Engineer: The target is a helix-turn-helix transcriptional regulator from Eubacteriales.

Target sequence: MDYIQIGRRIRNIRKSKNMTQEKLAEIVDISLTHMSHIETGSTKLSLPVLAKISRALHTSTDELLFGKAQPLSPVTLNRIAELFEHCSARDICIMTDILLATKATLDKNR

Starting minibinder: SWADGLSPAQRRRSRQDSLVGLRTLRILILRAFRSGKVSPEDRRELIAMFDRALEADRPLFSPMEREVLREPLRQ

This is the structural model for those sequences.
Amino acid sequence: MDYIQIGRRIRNIRKSKNMTQEKLAEIVDISLTHMSHIETGSTKLSLPVLAKISRALHTSTDELLFGKAQPLSPVTLNRIAELFEHCSARDICIMTDILLATKATLDKNR
Amino acid sequence: SWADGLSPAQRRRSRQDSLVGLRTLRILILRAFRSGKVSPEDRRELIAMFDRALEADRPLFSPMEREVLREPLRQ
């Protein structure tokens, strides 16, 4: 886990909302010192605290841990979703297994 | 594990590729759930499929990271 990157994302989102570090610490119910260590990546971040921060900043724990999603285009997402809509769960599992095997082969041959 | 032989750069790339794939798969599963056309059995099968994909990449993620990736499917 990259606590420095997570802390940086927290700080950046907080600053974009013009929120002080003191205010975020108050909302999450932790000390200002603890919030400061979280934002600098100097301490481990627990899942309960991460969840409180995500709610206070109106974002997800997923975004805080991993950063913004790299989106597929809406056209590509809709085409894949249509395939899933017209397939049984068994067919979706087979297609996914083939895609995962294909990706593994591609990674091996790079 | 299969990840033990990866260089730091290879691990970062594999982790990023896995993350894109898992997040994309999750989006598609959640779209299917919202469609209203997924039976309780199909719902379980789609969640099991996601769990298999996540387990295959277990070495790339911490336990907390795996929990966060799965959590939206519990709703």
């Amino acid at each position: 886990m990259d606590y420095i990157q997570i802390g940086r994302r927290i700080r950046n989102i907080r600053k974009s909302k013009n929120m002080t570090q003191e205010k975020l610490a108050e909302i999450v119910d932790i000390s200002l010192t603890h919030m400061s260590h979280i934002e600098t990546g100097s301490t481990k971040l627990s899942l309960p605290v991460l969840a409180k921060i995500s709610r206070a900043l109106h974002t997800s724990t997923d975004e805080l841990l991993f950063g913004k999603a790299q989106p597929l285009s809406p056209v590509t997402l809709n085409r894949i979703a249509e395939l899933f809509e017209h397939c049984s769960a068994r067919d979706i599992c087979i297609m996914t297994d083939i895609l995962l095997a294909t990706k593994a082969t591609l990674d091996k041959n790079r | 594990s299969w990840a033990d032989g990866l260089s730091p750069a290879q691990r970062r790339r594999s982790r990023q590729d896995s993350l894109v794939g898992l997040r994309t798969l999750r989006i598609l599963i959640l779209r299917a759930f919202r469609s209203g056309k997924v039976s309780p059995e199909d719902r379980r099968e789609l969640i099991a499929m996601f769990d298999r994909a996540l387990e295959a990449d277990r070495p790339l993620f911490s336990p907390m990271e795996r929990e966060v990736l799965r959590e939206p499917l519990r709703q």

Analyst: Every structure and binding outcome here comes from computation, not experiment.

Engineer: In the starting binder, our first template, Thr24 rests against target Leu72 and Arg26 forms a salt bridge with target Asp62. Does T24F/R26L favour or disfavour binding?

Analyst: It strongly disfavours predicted binding, and no reliable pose emerges. Leucine cannot keep the salt bridge, and phenylalanine may crowd its surroundings, so either could be responsible.

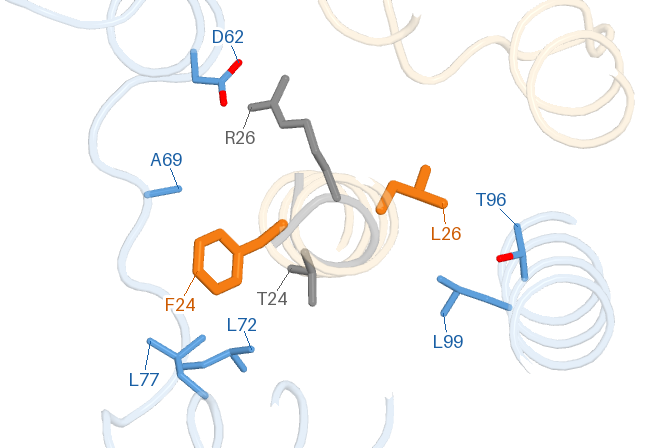
T24F/R26L near target Asp62 and Leu72, with old side chains gray, new ones orange and target residues blue. Dashes in these pictures mark polar contacts in a single prediction; a bond that most other predictions lack is treated as absent in the text.

Engineer: Binder Leu28 sits against target Ile80, Ala81 and Phe84, and binder Glu65 against target Met1, Leu65 and Phe66. Does L28N/E65L make a weaker binder?

Analyst: Yes, a far weaker one is predicted, with no trustworthy placement. Polar asparagine probably suits that hydrophobic patch poorly, though E65L may contribute too.

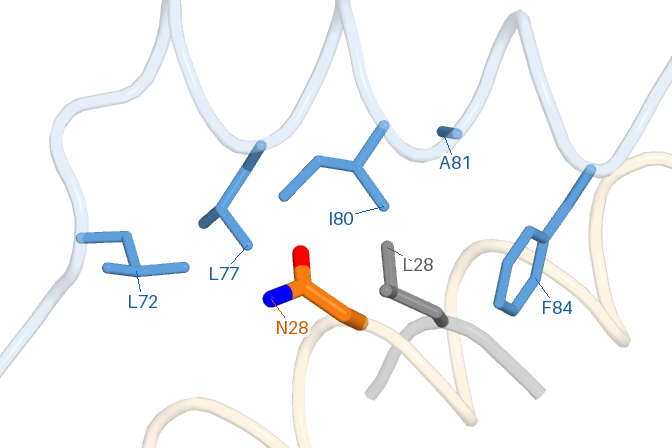
L28N laid onto the template's pose, beside target Ile80, Ala81 and Phe84.

Engineer: On binder helix 2, Asp42 touches target Ala89 and Leu46 touches target Ile92. Is D42E/L46F harmful or helpful?

Analyst: Neither, by the prediction, so the template stays. Glu42 only grazes target Ala89, while Phe46 meets both Ala89 and Ile92. Binder Thr24 loses target Leu72. Small gains and losses may cancel.

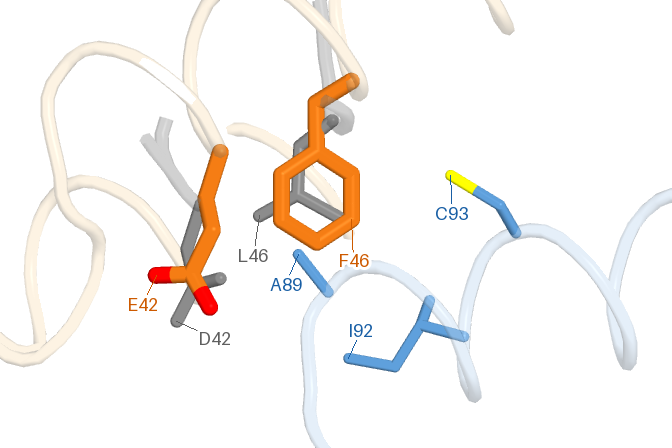
D42E/L46F beside target Ala89, Ile92 and Cys93.

Engineer: Binder Asp17, on helix 1, pairs with target Arg110, and Asp42 still touches target Ala89. Suppose D17S/D42E were present. Would the binder be poorer?

Analyst: No, it is predicted to be better, and this mutant becomes the template. Ser17 gives up the salt bridge and just brushes target Lys103, while Glu42 rests on target Ala89. Perhaps removing a negative charge near target Asp107 helps, but the contacts do not clearly explain the gain.

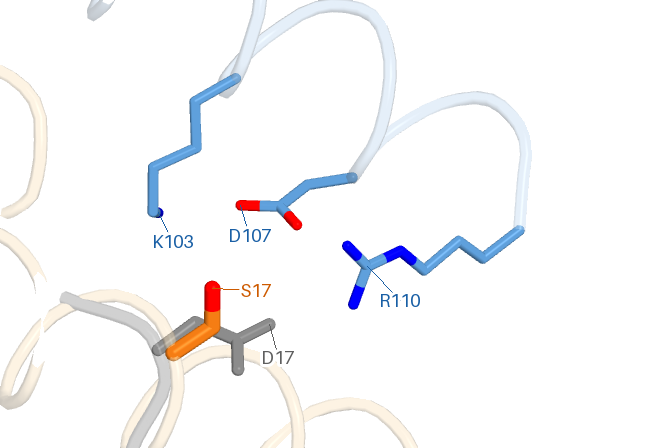
D17S with target Lys103, Asp107 and Arg110.

Engineer: Binder Arg52 forms a salt bridge with target Asp97, and Val68, on binder helix 3, nestles against target Thr61, Asp62 and Leu65. Comment on whether R52Y/V68S favours binding.

Analyst: It heavily disfavours modelled binding. Tyr52 finds no lasting partner, Ser68 hydrogen-bonds to target Thr61, and binder Glu65 loses target Leu65. The hydrogen bond probably cannot repay the lost charge pairing and nonpolar packing.

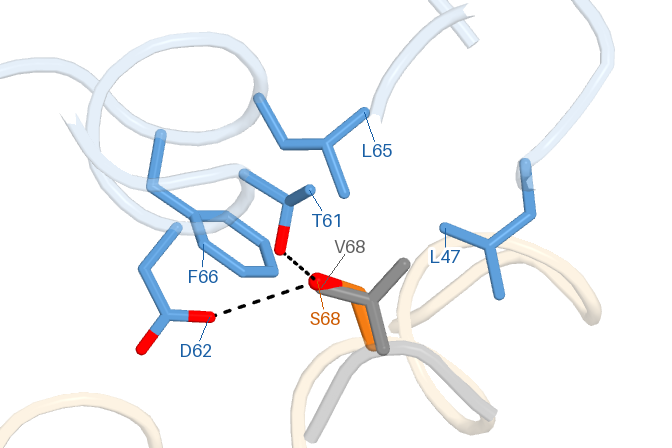
V68S among target Thr61, Asp62 and Leu65.

Engineer: Binder Arg26 pairs with target Asp62, Glu42 touches target Ala89, and Glu45 grazes target Cys93. I wonder whether R26M/E42I/E45K weakens binding.

Analyst: Yes, greatly in the prediction, and the pose is uncertain. Methionine cannot supply the salt bridge, and removing both acids while adding lysine may be unfavourable near target Arg90.

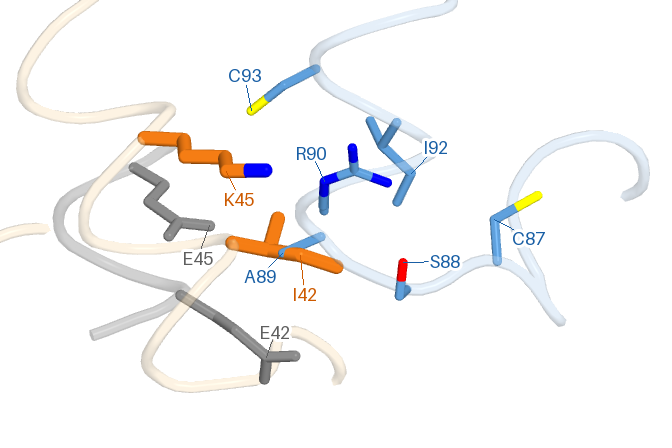
E42I/E45K laid onto the template's pose, near target Ala89, Arg90 and Cys93.

Engineer: Binder Ser18 has no steady partner, while Val68 lies against target Thr61, Asp62 and Leu65. Is S18Y/V68M harmful or helpful?

Analyst: Very harmful, according to the model, which finds no dependable pose. Both replacements add bulk, so crowding is plausible, but there are no contacts to confirm it.

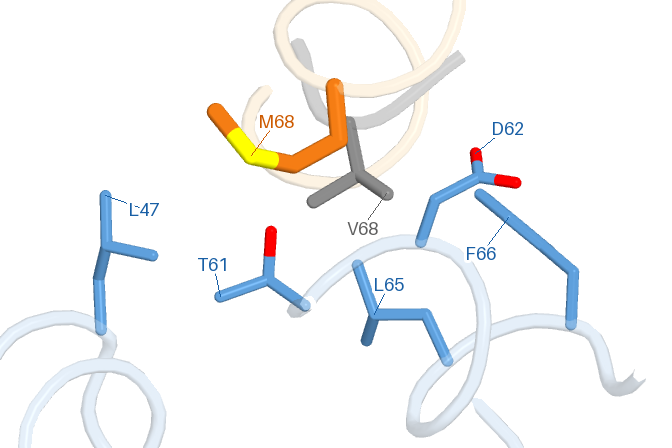
V68M with target Leu47, Thr61, Asp62 and Leu65.

Engineer: Binder Leu19 leans on target Phe66, and Glu45 skims target Cys93. With L19A/E45Q, would the binder be poorer?

Analyst: Yes, a poorer one is expected. Ala19 still reaches target Phe66, and Gln45 lightly touches target Ala89, Arg90 and Cys93. Binder Arg52, Ala53 and Glu65 lose target Asp97, Leu100 and Leu65, respectively. Alanine probably covers less of the aromatic ring, and the lost charge may also matter.

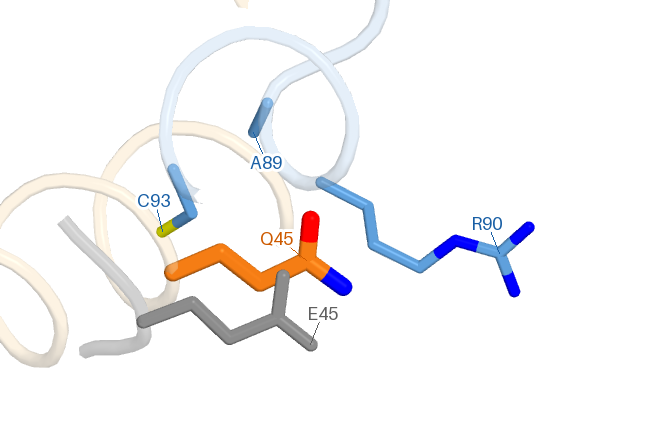
E45Q beside target Ala89, Arg90 and Cys93.

Engineer: Binder Arg23 forms a salt bridge with target Asp62, hydrogen-bonds to the target backbone at Asp62 and Gly67, and lies against Phe66 and Ala69. Binder Glu42 touches target Ala89. Does R23Y/E42T favour or disfavour binding?

Analyst: It sharply disfavours computed binding. Tyr23 hydrogen-bonds to target Asp62 and meets Pro71, while Thr42 keeps target Ala89. Binder Leu46 loses target Ala89, and Glu65 loses target Leu65. Tyrosine likely cannot match arginine's combination of charge and backbone bonding, though its effect is not isolated.

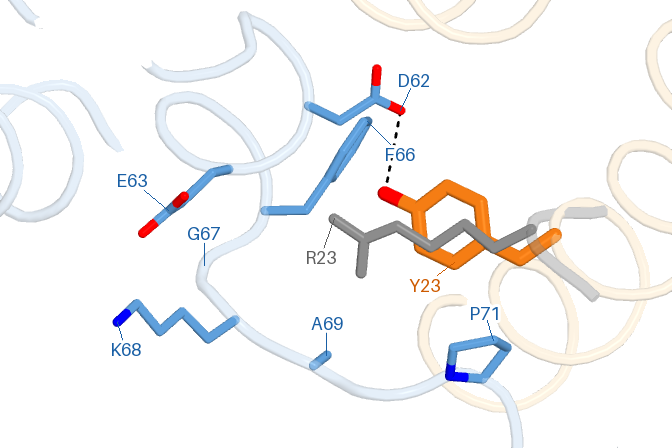
R23Y with target Asp62, Gly67 and Pro71.

Engineer: Binder Arg15 brushes target Phe66, Leu25 rests on target Thr96, and Glu65 contacts target Met1, Leu65 and Phe66. Does R15F/L25H/E65I make a weaker binder?

Analyst: Yes, much weaker as modelled. Phe15 has no stable contact, His25 meets target Thr96 and Leu100, and Ile65 keeps only target Met1 and Phe66. Packing shifts elsewhere, and binder Arg52 loses its bridge to target Asp97. Together, the replacements may disturb how the helices sit.

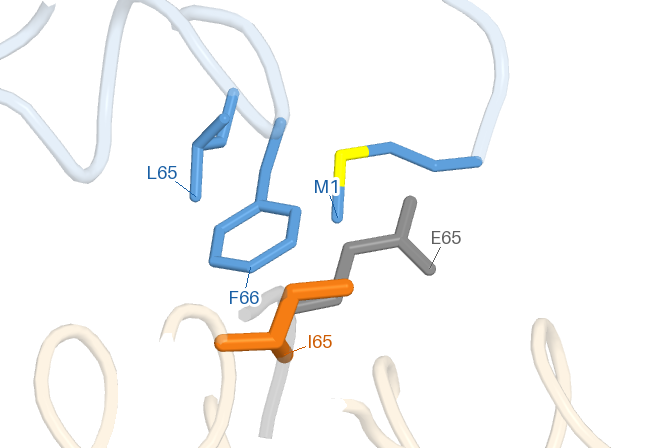
E65I against target Met1, Leu65 and Phe66.

Engineer: Binder Leu25 touches target Thr96, Arg26 pairs with target Asp62, and Leu46 covers target Ala89 and Ile92. Is L25I/R26D/L46A harmful or helpful?

Analyst: Very harmful, the prediction suggests. Ile25 reaches target Thr96 and Leu100, but Asp26 has no steady partner and Ala46 merely grazes target Cys93. Binder Arg23 also loses its bond to target Gly67, and helix 3 sheds some packing. Repulsion from target Asp62 and reduced hydrophobic cover are both plausible causes.

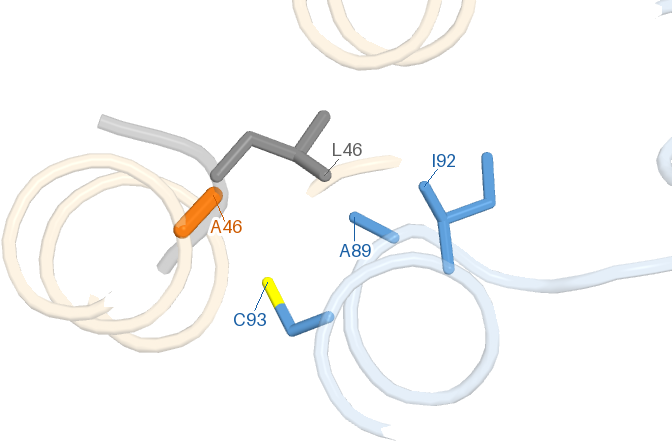
L46A near target Ala89, Ile92 and Cys93.

Engineer: Take binder Arg26, paired with target Asp62, and Glu65, lying on target Met1, Leu65 and Phe66. Would R26K/E65D give a poorer binder?

Analyst: Yes, predicted binding is poorer. Lys26 keeps the salt bridge, but Asp65 retains only target Phe66. Helix 3 gains other contacts, while binder Arg52, Ala53 and Phe61 lose target Asp97, Leu100 and Phe66, respectively. Both charges are preserved, so side-chain length and shape seem to matter.

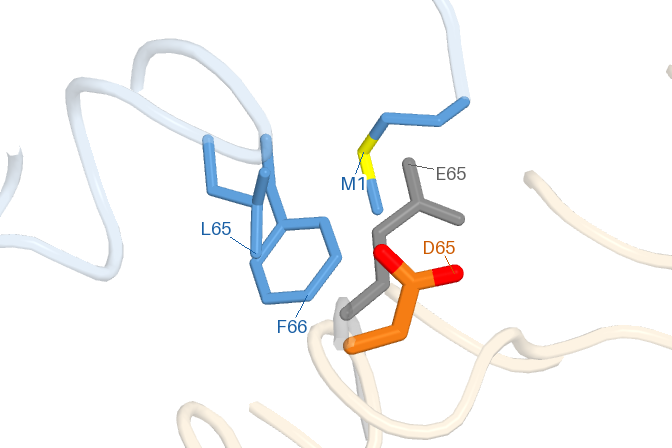
E65D with target Met1, Leu65 and Phe66.

Engineer: Binder Glu45 skims target Cys93, loop residue Ser62 skims target Met1, and Glu65 lies on target Met1, Leu65 and Phe66. Comment on whether E45K/S62D/E65R favours binding.

Analyst: It strongly disfavours predicted binding, and the mutant cannot be placed reliably. Reversing two charges and adding another may upset the electrostatics, but no single replacement can be blamed.

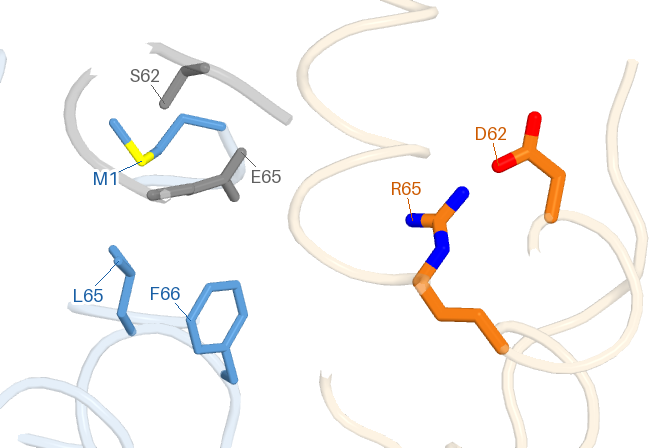
S62D/E65R laid onto the template's pose, near target Met1, Leu65 and Phe66.

Engineer: Gln10, Ser18 and Ala32, all on binder helix 1, make no lasting target contact. I wonder whether Q10E/S18D/A32R weakens binding.

Analyst: Predicted binding is stronger, in fact, and this becomes the template. Glu10 stays unengaged, while binder Asp18 and Asp57 form salt bridges with target Lys103. Arg32 hydrogen-bonds to the target backbone at Phe84 and Cys87 and lies against Ile92. Binder Leu28 gains target Leu77, and Leu25 loses target Thr96. Arginine suits the exposed carbonyls at a helix end, so both that contact and the new charge pairs may contribute.

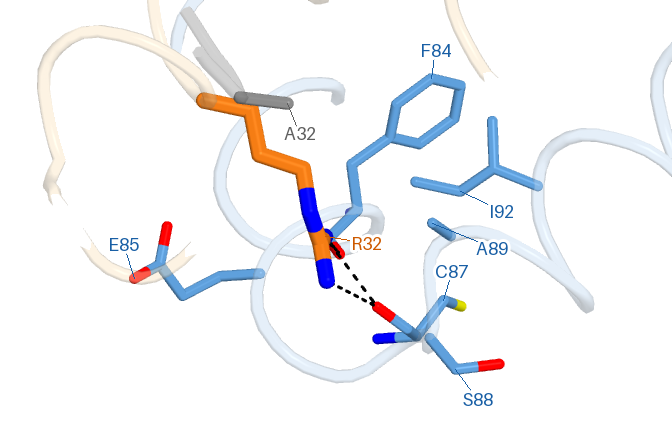
A32R with target Phe84, Cys87 and Ile92.

Engineer: Binder Arg23 now engages the target's Asp62 charge, Gly67 backbone and Ala69, while binder Leu69 touches target Phe66. Is R23E/L69W harmful or helpful?

Analyst: Very harmful, as computed. Glu23 puts a negative charge beside target Asp62, Trp69 keeps target Phe66, and binder Val20 picks up target Pro71. Turning attraction into repulsion is the likely problem, although tryptophan's bulk could add to it.

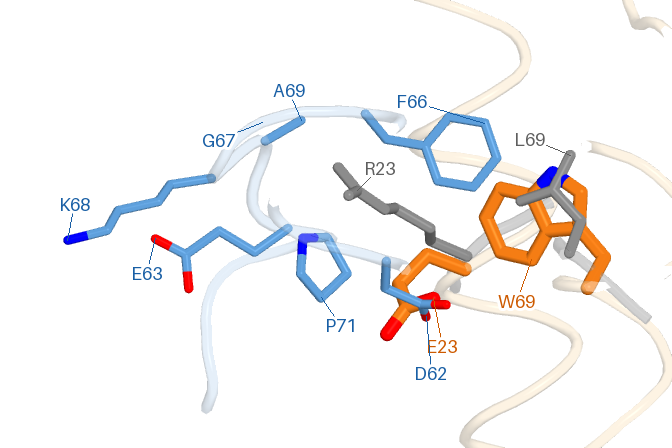
R23E/L69W near target Asp62, Phe66 and Gly67.

Engineer: Gly21, on binder helix 1, has no steady contact, and Ala56, on helix 2, just reaches target Leu100. Suppose G21V/A56L were present. Would the binder be poorer?

Analyst: No, a better one is predicted, and it becomes the template. Val21 brushes target Leu100, and Leu56 covers target Leu100 and Ala104. Binder Ser17 gains a hydrogen bond to target Lys103, and Arg23 one to the target's Asp62 backbone. Against that, binder Ala53 and Asp57 lose target Leu100 and Lys103, and binder Asp18 nears the like-charged target Asp107. Added hydrophobic burial probably outweighs those costs, and replacing glycine may steady the helix.

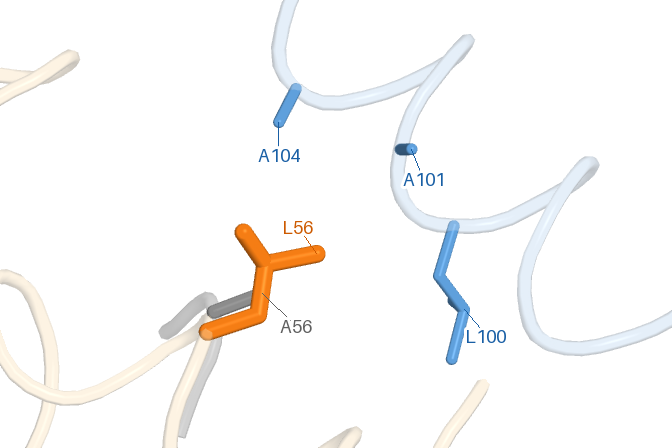
A56L against target Leu100, Ala101 and Ala104.

Engineer: Binder Val20 grazes target Gln70, and Leu69 rests on target Phe66. Does V20R/L69V favour or disfavour binding?

Analyst: It greatly disfavours modelled binding. Arg20 hydrogen-bonds to the backbone of target Gln70, and Val69 still touches target Phe66. Valine is shorter and less suited to helices than leucine, but the contacts do not explain so large a drop.

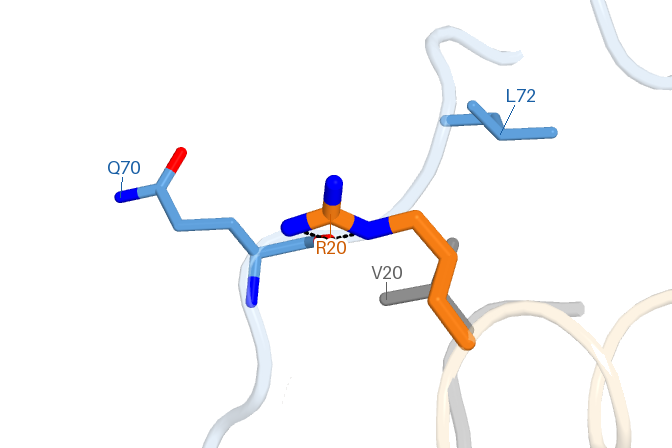
V20R beside target Gln70 and Leu72.

Engineer: Which design is best overall?

Analyst: The template carrying Q10E/D17S/S18D/G21V/A32R/D42E/A56L. It is predicted to bind far better than the start, with a confidently modelled interface.

Final sequence: SWADGLSPAERRRSRQSDLVVLRTLRILILRRFRSGKVSPEERRELIAMFDRALELDRPLFSPMEREVLREPLRQ

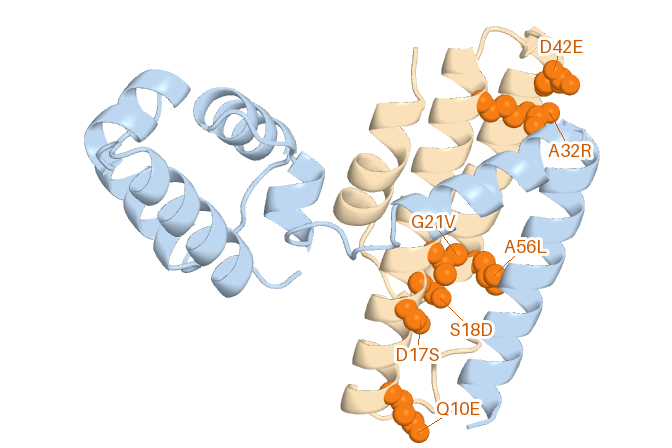
The final complex, with the target pale blue, the binder pale orange and side chains that differ from the start as orange spheres.

Engineer: What does this target want from a binder?

Analyst: The predictions favour arginines at binder positions 23 and 26, facing target Asp62, and at 52, facing target Asp97. They also favour a design with Arg32 reaching the target backbone at Phe84 and Cys87, and with small, polar Ser17 and acidic Asp18 beside target Lys103.

For packing, they favour binder Leu28 on target Leu77, Ile80, Ala81 and Phe84, Leu46 on target Ala89 and Ile92, and Leu56 on target Leu100 and Ala104. Binder Leu19, Phe61, Leu69 and the long Glu65 side chain surround target Phe66, while compact Val68 fits against target Thr61 and Leu65.

They argue against acids facing target Asp62, a polar residue at binder position 28, shortening the leucines at 19, 46 or 69, and replacing Glu65 or Val68. Every mutant combines replacements, so each of these preferences remains an inference.